# Fitting a nanobody to a mixed-charge surface of RelE/StbE

Acids and bases crowd together on this site, alongside strand backbone and a few nonpolar side chains. A binder must repay the cost of stripping water from those groups, and a charge that suits one target residue may repel its neighbour. The target is the mRNA interferase RelE/StbE from Eubacteriales. All structures and binding outcomes here come from computation, not experiment.

Target sequence: MREVDAVRYSKAAQKFIKKQDAKERNRIKKAIEDNLKHVPATGDIKPLAGFFDGRKRLQIGSIRIIFKYDKDNHLLILSILDIGNRGDIYK

Starting nanobody: QVQLVESGGGLVQAGGSLRLSCGASGTVESITTMGWYRQASGKQRELVASIASTGKIVYADSVKGRFTISRDNAKNTVYLQMNSLKPEDTAVYYCKALLFFDFQENPYWGQGTQVTVSS

Predicted structure:
């Protein structure tokens, strides 16, 4: 098991988080910390259909977190690409 | 930004114990995960143990049952209790913290403390 060296959030993910109340922000942060800050990731994870860059989704209740792992100069980077309610991410 | 200072390293006989401390100063409210890594001569740096702000703890398989990580939030300090030490535990031990700032989490490292376990 390897822990990530850094985490990056897309503009879309930031916007979604800023709209949530404290309870939902904590729920999102807990999901990321417990499931995504290590490789292999854990939780309800599936590849995202129509994408071949290794992005996947983590399902947490009605919320979906789109993420992938990248390497940069031997660093393992977790990228949070999008967050939304089920259905909204695929519009 | 943070500064991390490790202490408690030294020379110990196999079967012995040491307790490492890592004190954080600076913007400590931004710390999410703290942990211990080690690097033996000629090897890559490896995770030993980590403790998240959520309370989740992770141990490397090689140290499970022998090492215990703990965190004192009032002192912004993380500890590593190392029991039943083996010569294979000989390494420089580094404290690491991830800091959340402006929707990025980046690592910060201490200077390291030498642990040497003699047979």
């Amino acid at each position: 098991m390897r822990e990530v060296d850094a985490v990056r959030y897309s503009k879309a993910a930031q916007k979604f988080i800023k709209k949530q109340d404290a309870k939902e922000r904590n729920r999102i942060k807990k999901a990321i910390e417990d499931n995504l800050k290590h490789v292999p990731a854990t939780g309800d994870i599936k590849p995202l259909a129509g994408f071949f860059d290794g992005r996947k989704r983590l399902q947490i209740g009605s919320i979906r977190i789109i993420f992938k792992y990248d390497k940069d100069n031997h660093l393992l980077i977790l990228s949070i690409l999008d967050i939304g309610n089920r259905g909204d991410i695929y519009k | 930004q943070v500064q991390l200072v490790e202490s408690g390293g030294g020379l110990v006989q196999a079967g012995g114990s040491l307790r490492l401390s890592c004190g954080a100063s600076g913007t400590v409210e931004s710390i999410t995960t703290m942990g211990w890594y080690r690097q033996a001569s000629g090897k890559q740096r490896e995770l030993v143990a980590s403790i998240a702000s959520t309370g989740k703890i992770v141990y490397a398989d090689s140290v499970k049952g022998r090492f215990t990580i703990s965190r004192d939030n009032a002192k912004n300090t993380v500890y590593l209790q190392m029991n039943s030490l083996k010569p294979e535990d000989t390494a420089v031990y580094y404290c690491k913290a991830l800091l959340f700032f402006d929707f990025q989490e980046n690592p910060y490292w201490g200077q390291g403390t030498q642990v040497t376990v003699s047979s």

Numbering runs sequentially along each chain, not by an antibody scheme. Replacements are always in the binder, and each variant is built on the running best, initially the starting nanobody.

## CDR3, CDR2 and the target's strand and helices

Is L98Q/F103I/E105K a gain, a loss or a wash?

Prediction: A large loss. In CDR3, Gln98 gains a backbone hydrogen bond to target Val7, but Ile103 keeps only target Tyr9, losing Gln14, Ile17 and Lys18. Lys105 gives up glutamate's bonds to target Val7, Tyr9 and Lys37, and the binder shifts. Charge reversal and reduced packing are both plausible causes.

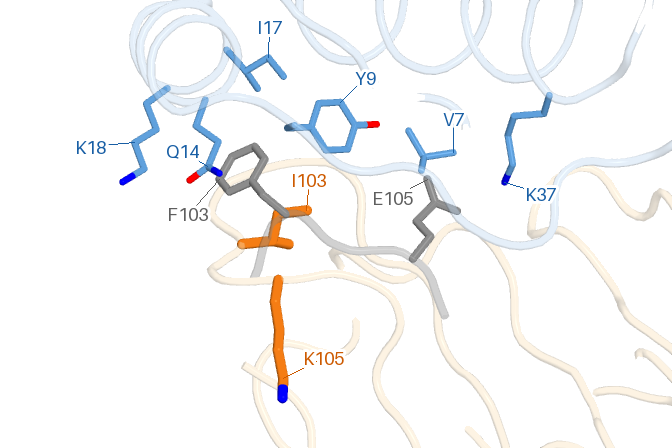
F103I/E105K near target Val7, Tyr9, Ile17 and Lys37, with old side chains gray, new ones orange and target residues blue. Here and below, any dashes link polar atoms that lie close in one sampled model; only those that persist from model to model count as bonds in the text.

How does T32A/A52K/F103M stack up against the running best?

Prediction: Far behind, with no reliable placement on the target. Thr32 in CDR1 and Ala52 in CDR2 originally graze target Glu33, while binder Phe103 lies against target Tyr9 and Ile17. Crowding at 52 or losing the ring could matter, but neither is isolated.

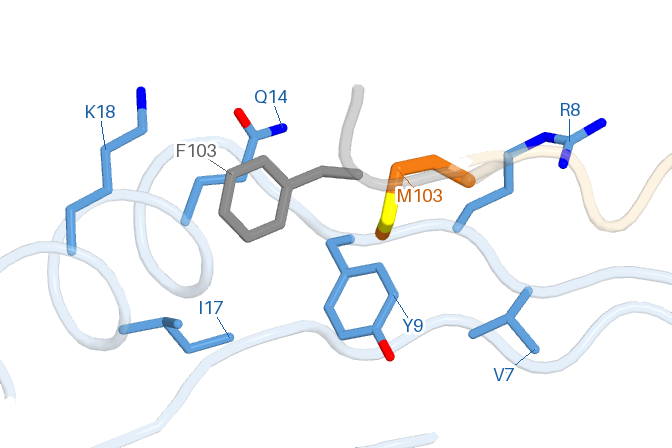
F103M laid onto the earlier pose, near target Tyr9, Gln14, Ile17 and Lys18.

Is K56Y/N106D deleterious to binding?

Prediction: No, it is advantageous, and becomes the running best. In CDR2, Tyr56 trades lysine's hydrogen bond to the target Asp34 backbone for one to His38, resting against both residues. In CDR3, Asp106 turns a hydrogen bond with target Arg8 into a salt bridge. Either replacement could contribute.

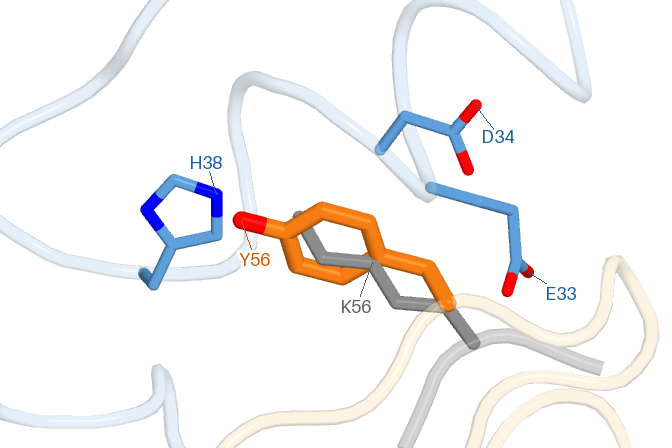
K56Y beside target Glu33, Asp34 and His38.

A quick check on L98D/P107H: gain, loss or wash?

Prediction: A large loss, leaving the binding arrangement uncertain. Both original CDR3 residues lightly contact target Asp5. Aspartate may be repelled by that acid, and removing proline may loosen the loop.

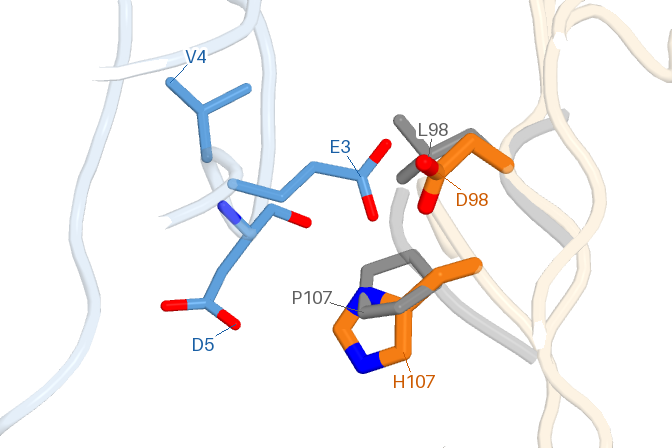
L98D/P107H laid onto the earlier pose, near target Glu3, Val4 and Asp5.

Where does E29G/D102N/F103W stand against the running best?

Prediction: Ahead, and all three replacements carry forward. Positions 29 in CDR1 and 102 in CDR3 make no lasting target contact before or after. Trp103 keeps phenylalanine's backbone bond to target Tyr9 and its packing against Tyr9, Gln14, Ile17 and Lys18. Its larger ring may cover this patch better, though the credit cannot be assigned. Binder Lys96 also gains a salt bridge to target Asp5.

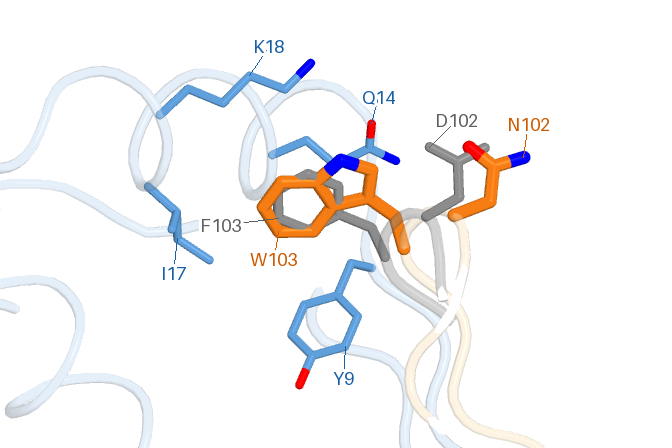
D102N/F103W with target Tyr9, Gln14, Ile17 and Lys18.

Does L98R harm binding?

Prediction: No, it helps, and joins the running best. Leucine only brushes target Val4 and Asp5, whereas Arg98 hydrogen-bonds to the Val4 backbone and forms a salt bridge with target Glu33. Binder Lys96 also gains one with target Glu3. These additions apparently outweigh lying against the like-charged target Lys37.

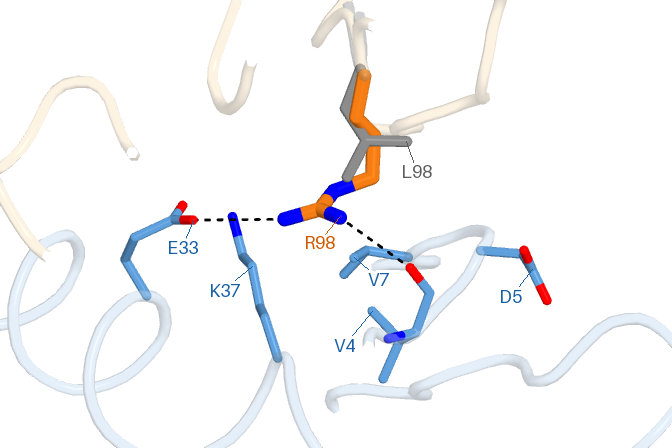
L98R among target Val4, Asp5, Glu33 and Lys37.

Gain, loss or wash for K96Y/W103E/P107S?

Prediction: A large loss, and no dependable complex emerges. These CDR3 replacements remove the cation bridging target Glu3 and Asp5, the ring covering target Tyr9 and Ile17, and the proline against Asp5. Any of them could be costly.

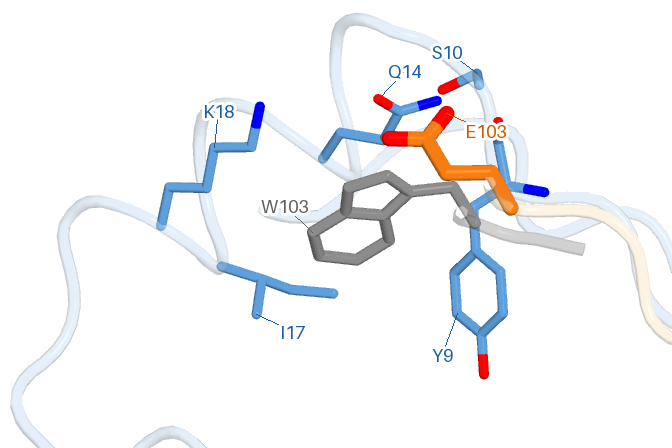
W103E laid onto the earlier pose, near target Tyr9, Gln14, Ile17 and Lys18.

## Around target Arg8, Tyr9 and Glu33

How does D106Q compare with the running best?

Prediction: Roughly level, so Asp106 stays. Glutamine loses the salt bridge to target Arg8 and only skims Asp5 and Ala6. That bridge seems to add little, perhaps because water competes well for both charges.

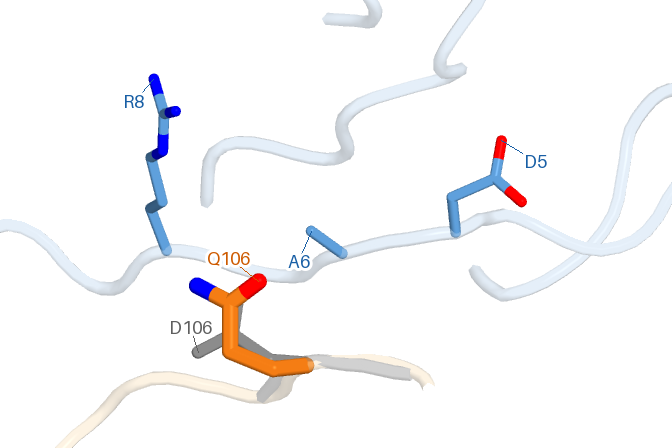
D106Q beside target Asp5, Ala6 and Arg8.

Is R98F deleterious to binding?

Prediction: Yes. Phenylalanine packs against target Glu3, Val4 and Asp5, but forfeits arginine's bond to the Val4 backbone and its bridge to Glu33. New hydrogen bonds from CDR1 do not make up the difference, suggesting that this acidic neighbourhood rewards charge and hydrogen bonding over bulk.

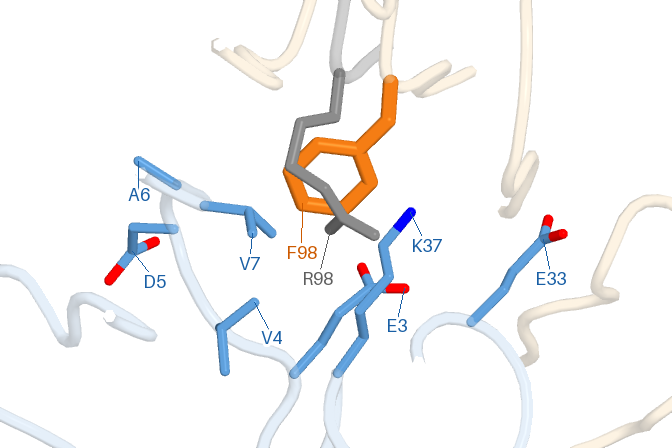
R98F among target Glu3, Val4, Asp5 and Glu33.

Does T32V/F100H bring a gain, a loss or a wash?

Prediction: A large loss, with no trustworthy docking. Valine removes a CDR1 hydroxyl near target Glu33 and Lys37, while histidine puts a more polar ring where binder Phe100 meets target Tyr9. Their effects cannot be separated.

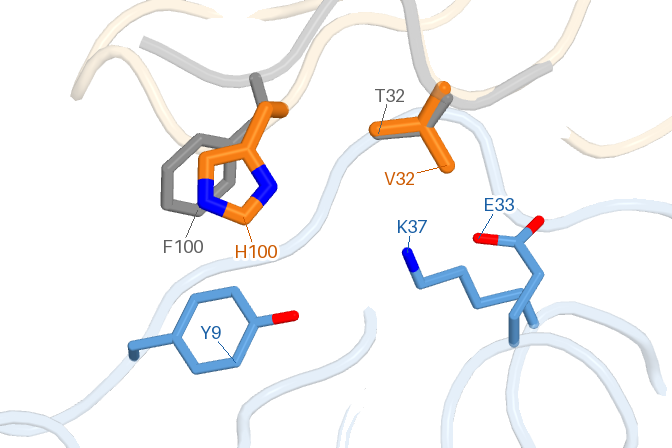
T32V/F100H laid onto the earlier pose, near target Tyr9, Glu33 and Lys37.

How does D106S stack up against the running best?

Prediction: About even, and it is not adopted. Serine drops the bridge to target Arg8 and scarcely reaches Asp5. As with glutamine, a neutral polar side chain appears sufficient here.

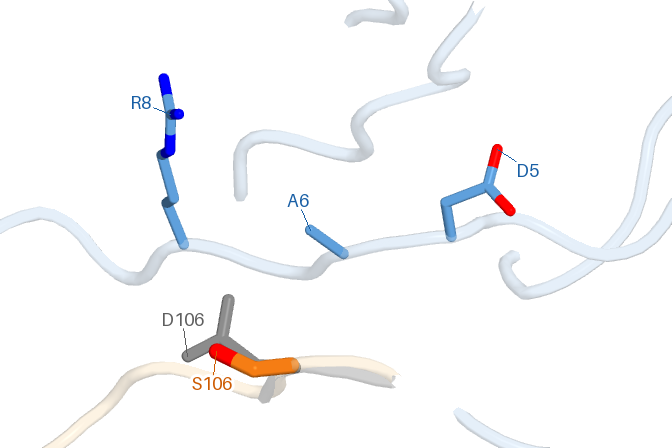
D106S beside target Asp5, Ala6 and Arg8.

Is F100L/Q104D harmful to binding?

Prediction: Yes, severely, and the binder cannot be placed with confidence. In the running best, Phe100 rests on target Tyr9 and Gln104 on target Arg8. An acid near arginine looks attractive, but the shorter side chain, or the loss of the ring at 100, may undo that packing.

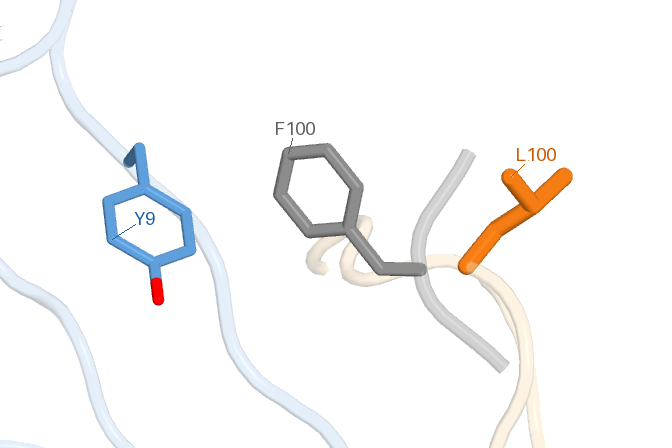
F100L laid onto the earlier pose, beside target Tyr9.

## CDR2 and its neighbouring loops

A quick check on S50R/Y56G/D106V: gain, loss or wash?

Prediction: A loss. Arg50 converts serine's hydrogen bond with target Glu3 into a salt bridge, but Gly56 abandons target Asp34 and His38, and Val106 loses target Arg8. Binder Thr54 also lets go of target Lys30 and Asp34. Since other replacements at 106 are tolerated, a disturbed CDR2 is a reasonable suspect.

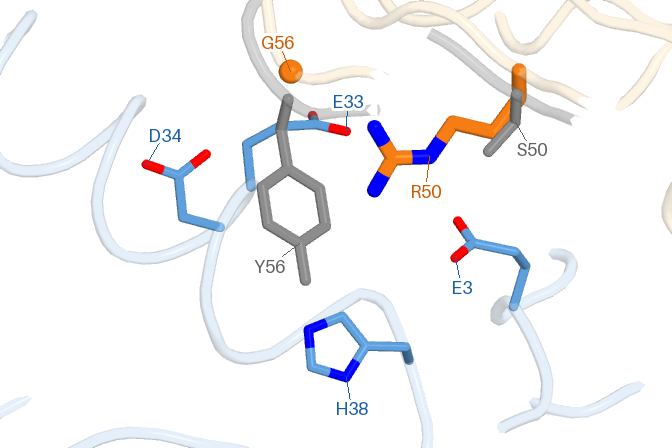
S50R/Y56G with target Glu3, Glu33, Asp34 and His38.

How does Y56T/F100M fare against the running best?

Prediction: Roughly level, so neither is kept. Thr56 exchanges tyrosine's packing and its bond to target His38 for hydrogen bonds to target Lys30 and Asp34. Met100 still lies against target Tyr9, suggesting that a ring is not essential at 100.

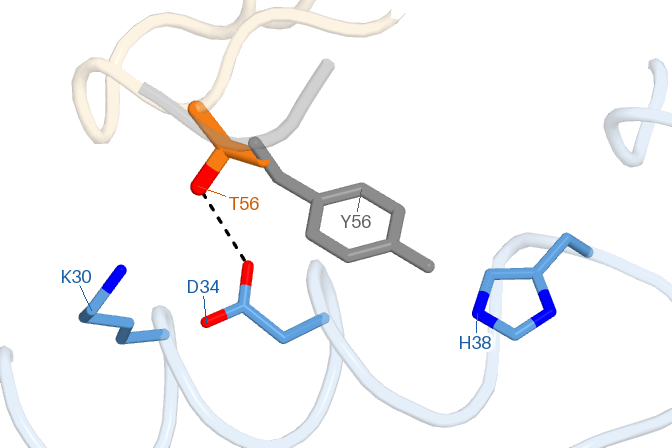
Y56T beside target Lys30, Asp34 and His38.

Is Y56S deleterious to binding?

Prediction: No, it is neutral, and Tyr56 stays. Serine hydrogen-bonds to target Asp34 in place of tyrosine's contacts with Asp34 and His38. A small hydroxyl side chain apparently serves about as well as a large one.

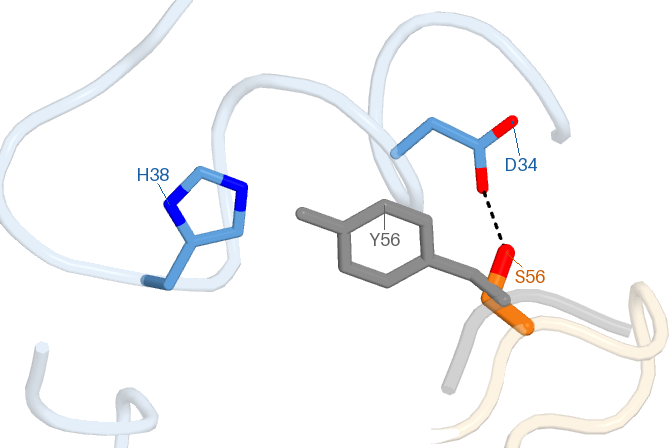
Y56S beside target Asp34 and His38.

Is A52H/E105Q a gain, a loss or a wash?

Prediction: A large loss, with no convincing bound arrangement. Binder Ala52 sits against target Glu33, where histidine may not fit. Gln105 could in principle keep glutamate's backbone pairing with target Val7 and ease repulsion from Glu33, but it cannot form the salt bridge to target Lys37.

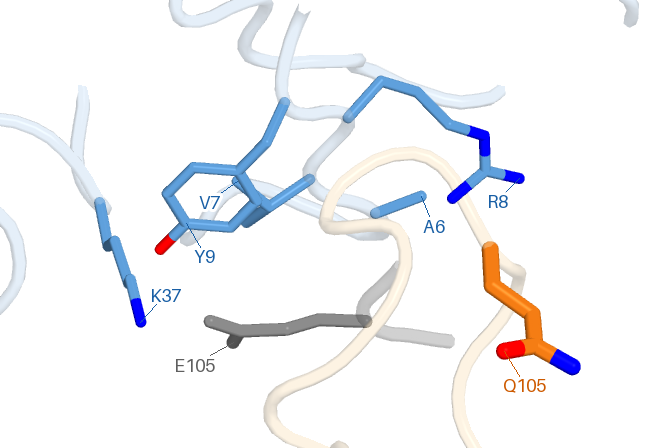
E105Q laid onto the earlier pose, near target Val7, Arg8, Tyr9 and Lys37.

Where does T32F/Y56K land relative to the running best?

Prediction: Far behind. Phe32, like threonine, only grazes target Glu33 and Lys37. Lys56 loses tyrosine's packing but hydrogen-bonds to target His38 and the Asp34 backbone. These local changes hardly explain so large a drop, although other contacts also vanish, including binder Lys96's bridge to target Glu3.

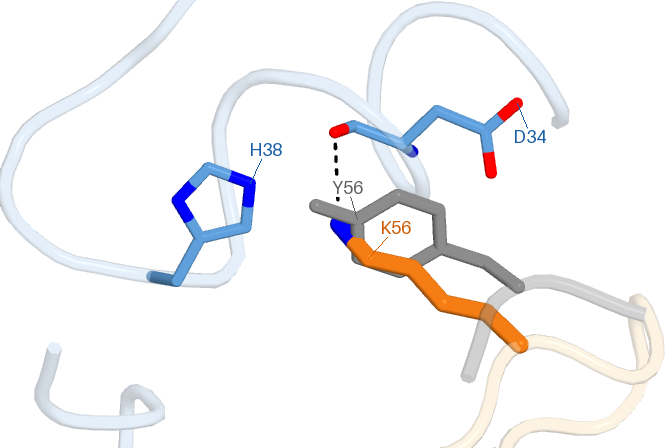
Y56K beside target Asp34 and His38.

## The target's acidic N-terminal stretch

Does S50D/R98N/P107V hurt binding?

Prediction: Yes, greatly. Asp50 sets a negative charge beside target Glu3, where serine offers a hydrogen bond, and Asn98 loses all of arginine's contacts. Val107 keeps proline's packing on target Asp5 and adds a backbone bond, apparently too little to compensate.

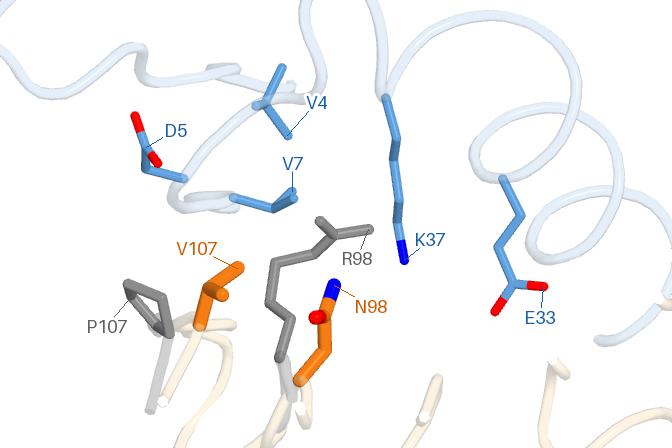
R98N/P107V among target Val4, Asp5, Glu33 and Lys37.

Gain, loss or wash for K96R?

Prediction: A wash, so Lys96 stays in CDR3. Arginine preserves the bridges to target Glu3 and Asp5 and adds a bond to the Val4 backbone, while binder Glu105 loses one to target Tyr9. Either cation seems to serve.

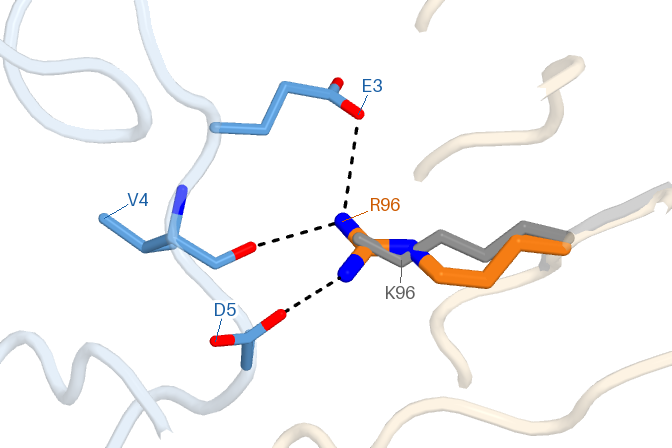
K96R beside target Glu3, Val4 and Asp5.

## What this surface asks of a binder

The overall best carries E29G/K56Y/L98R/D102N/F103W/N106D and is predicted to bind far better than the start, with a confidently modelled interface.

Final sequence: QVQLVESGGGLVQAGGSLRLSCGASGTVGSITTMGWYRQASGKQRELVASIASTGYIVYADSVKGRFTISRDNAKNTVYLQMNSLKPEDTAVYYCKARLFFNWQEDPYWGQGTQVTVSS

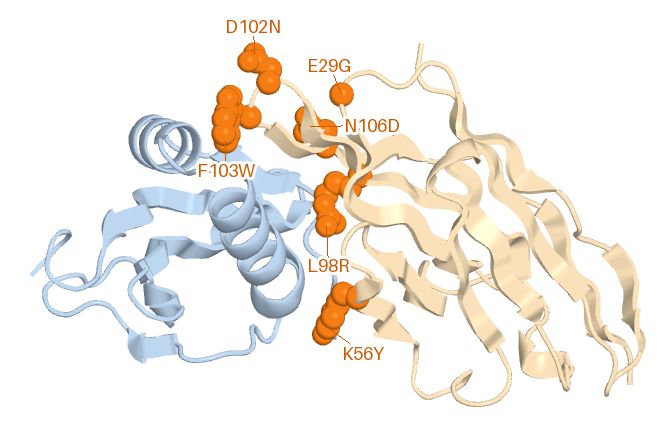
The final complex, with the target pale blue, the binder pale orange and side chains that differ from the start as orange spheres.

The predictions favor an interface carried mainly by CDR3. Arg98, the only replacement to give a gain alone, links the target's Val4 backbone to Glu33, while lysine or arginine at 96 meets target Glu3 and Asp5. They also favor a large aromatic at 103 over target Tyr9 and the adjacent helix, phenylalanine or methionine at 100, and Glu105 pairing with the target's strand and Lys37, though these preferences rest on combined replacements.

In CDR2, the favored designs keep Ser50 and Ala52 small and have tyrosine, threonine or serine at 56. Binder position 106 is forgiving, accepting aspartate, glutamine or serine.

The predictions argue against acids at binder positions 50 and 98, which face target acids, and against losing the ring at 103 or the negative charge at 105. Every variant that replaces binder Thr32, Ala52 or Pro107 also falls far behind, always alongside other replacements, so keeping those residues is the cautious choice.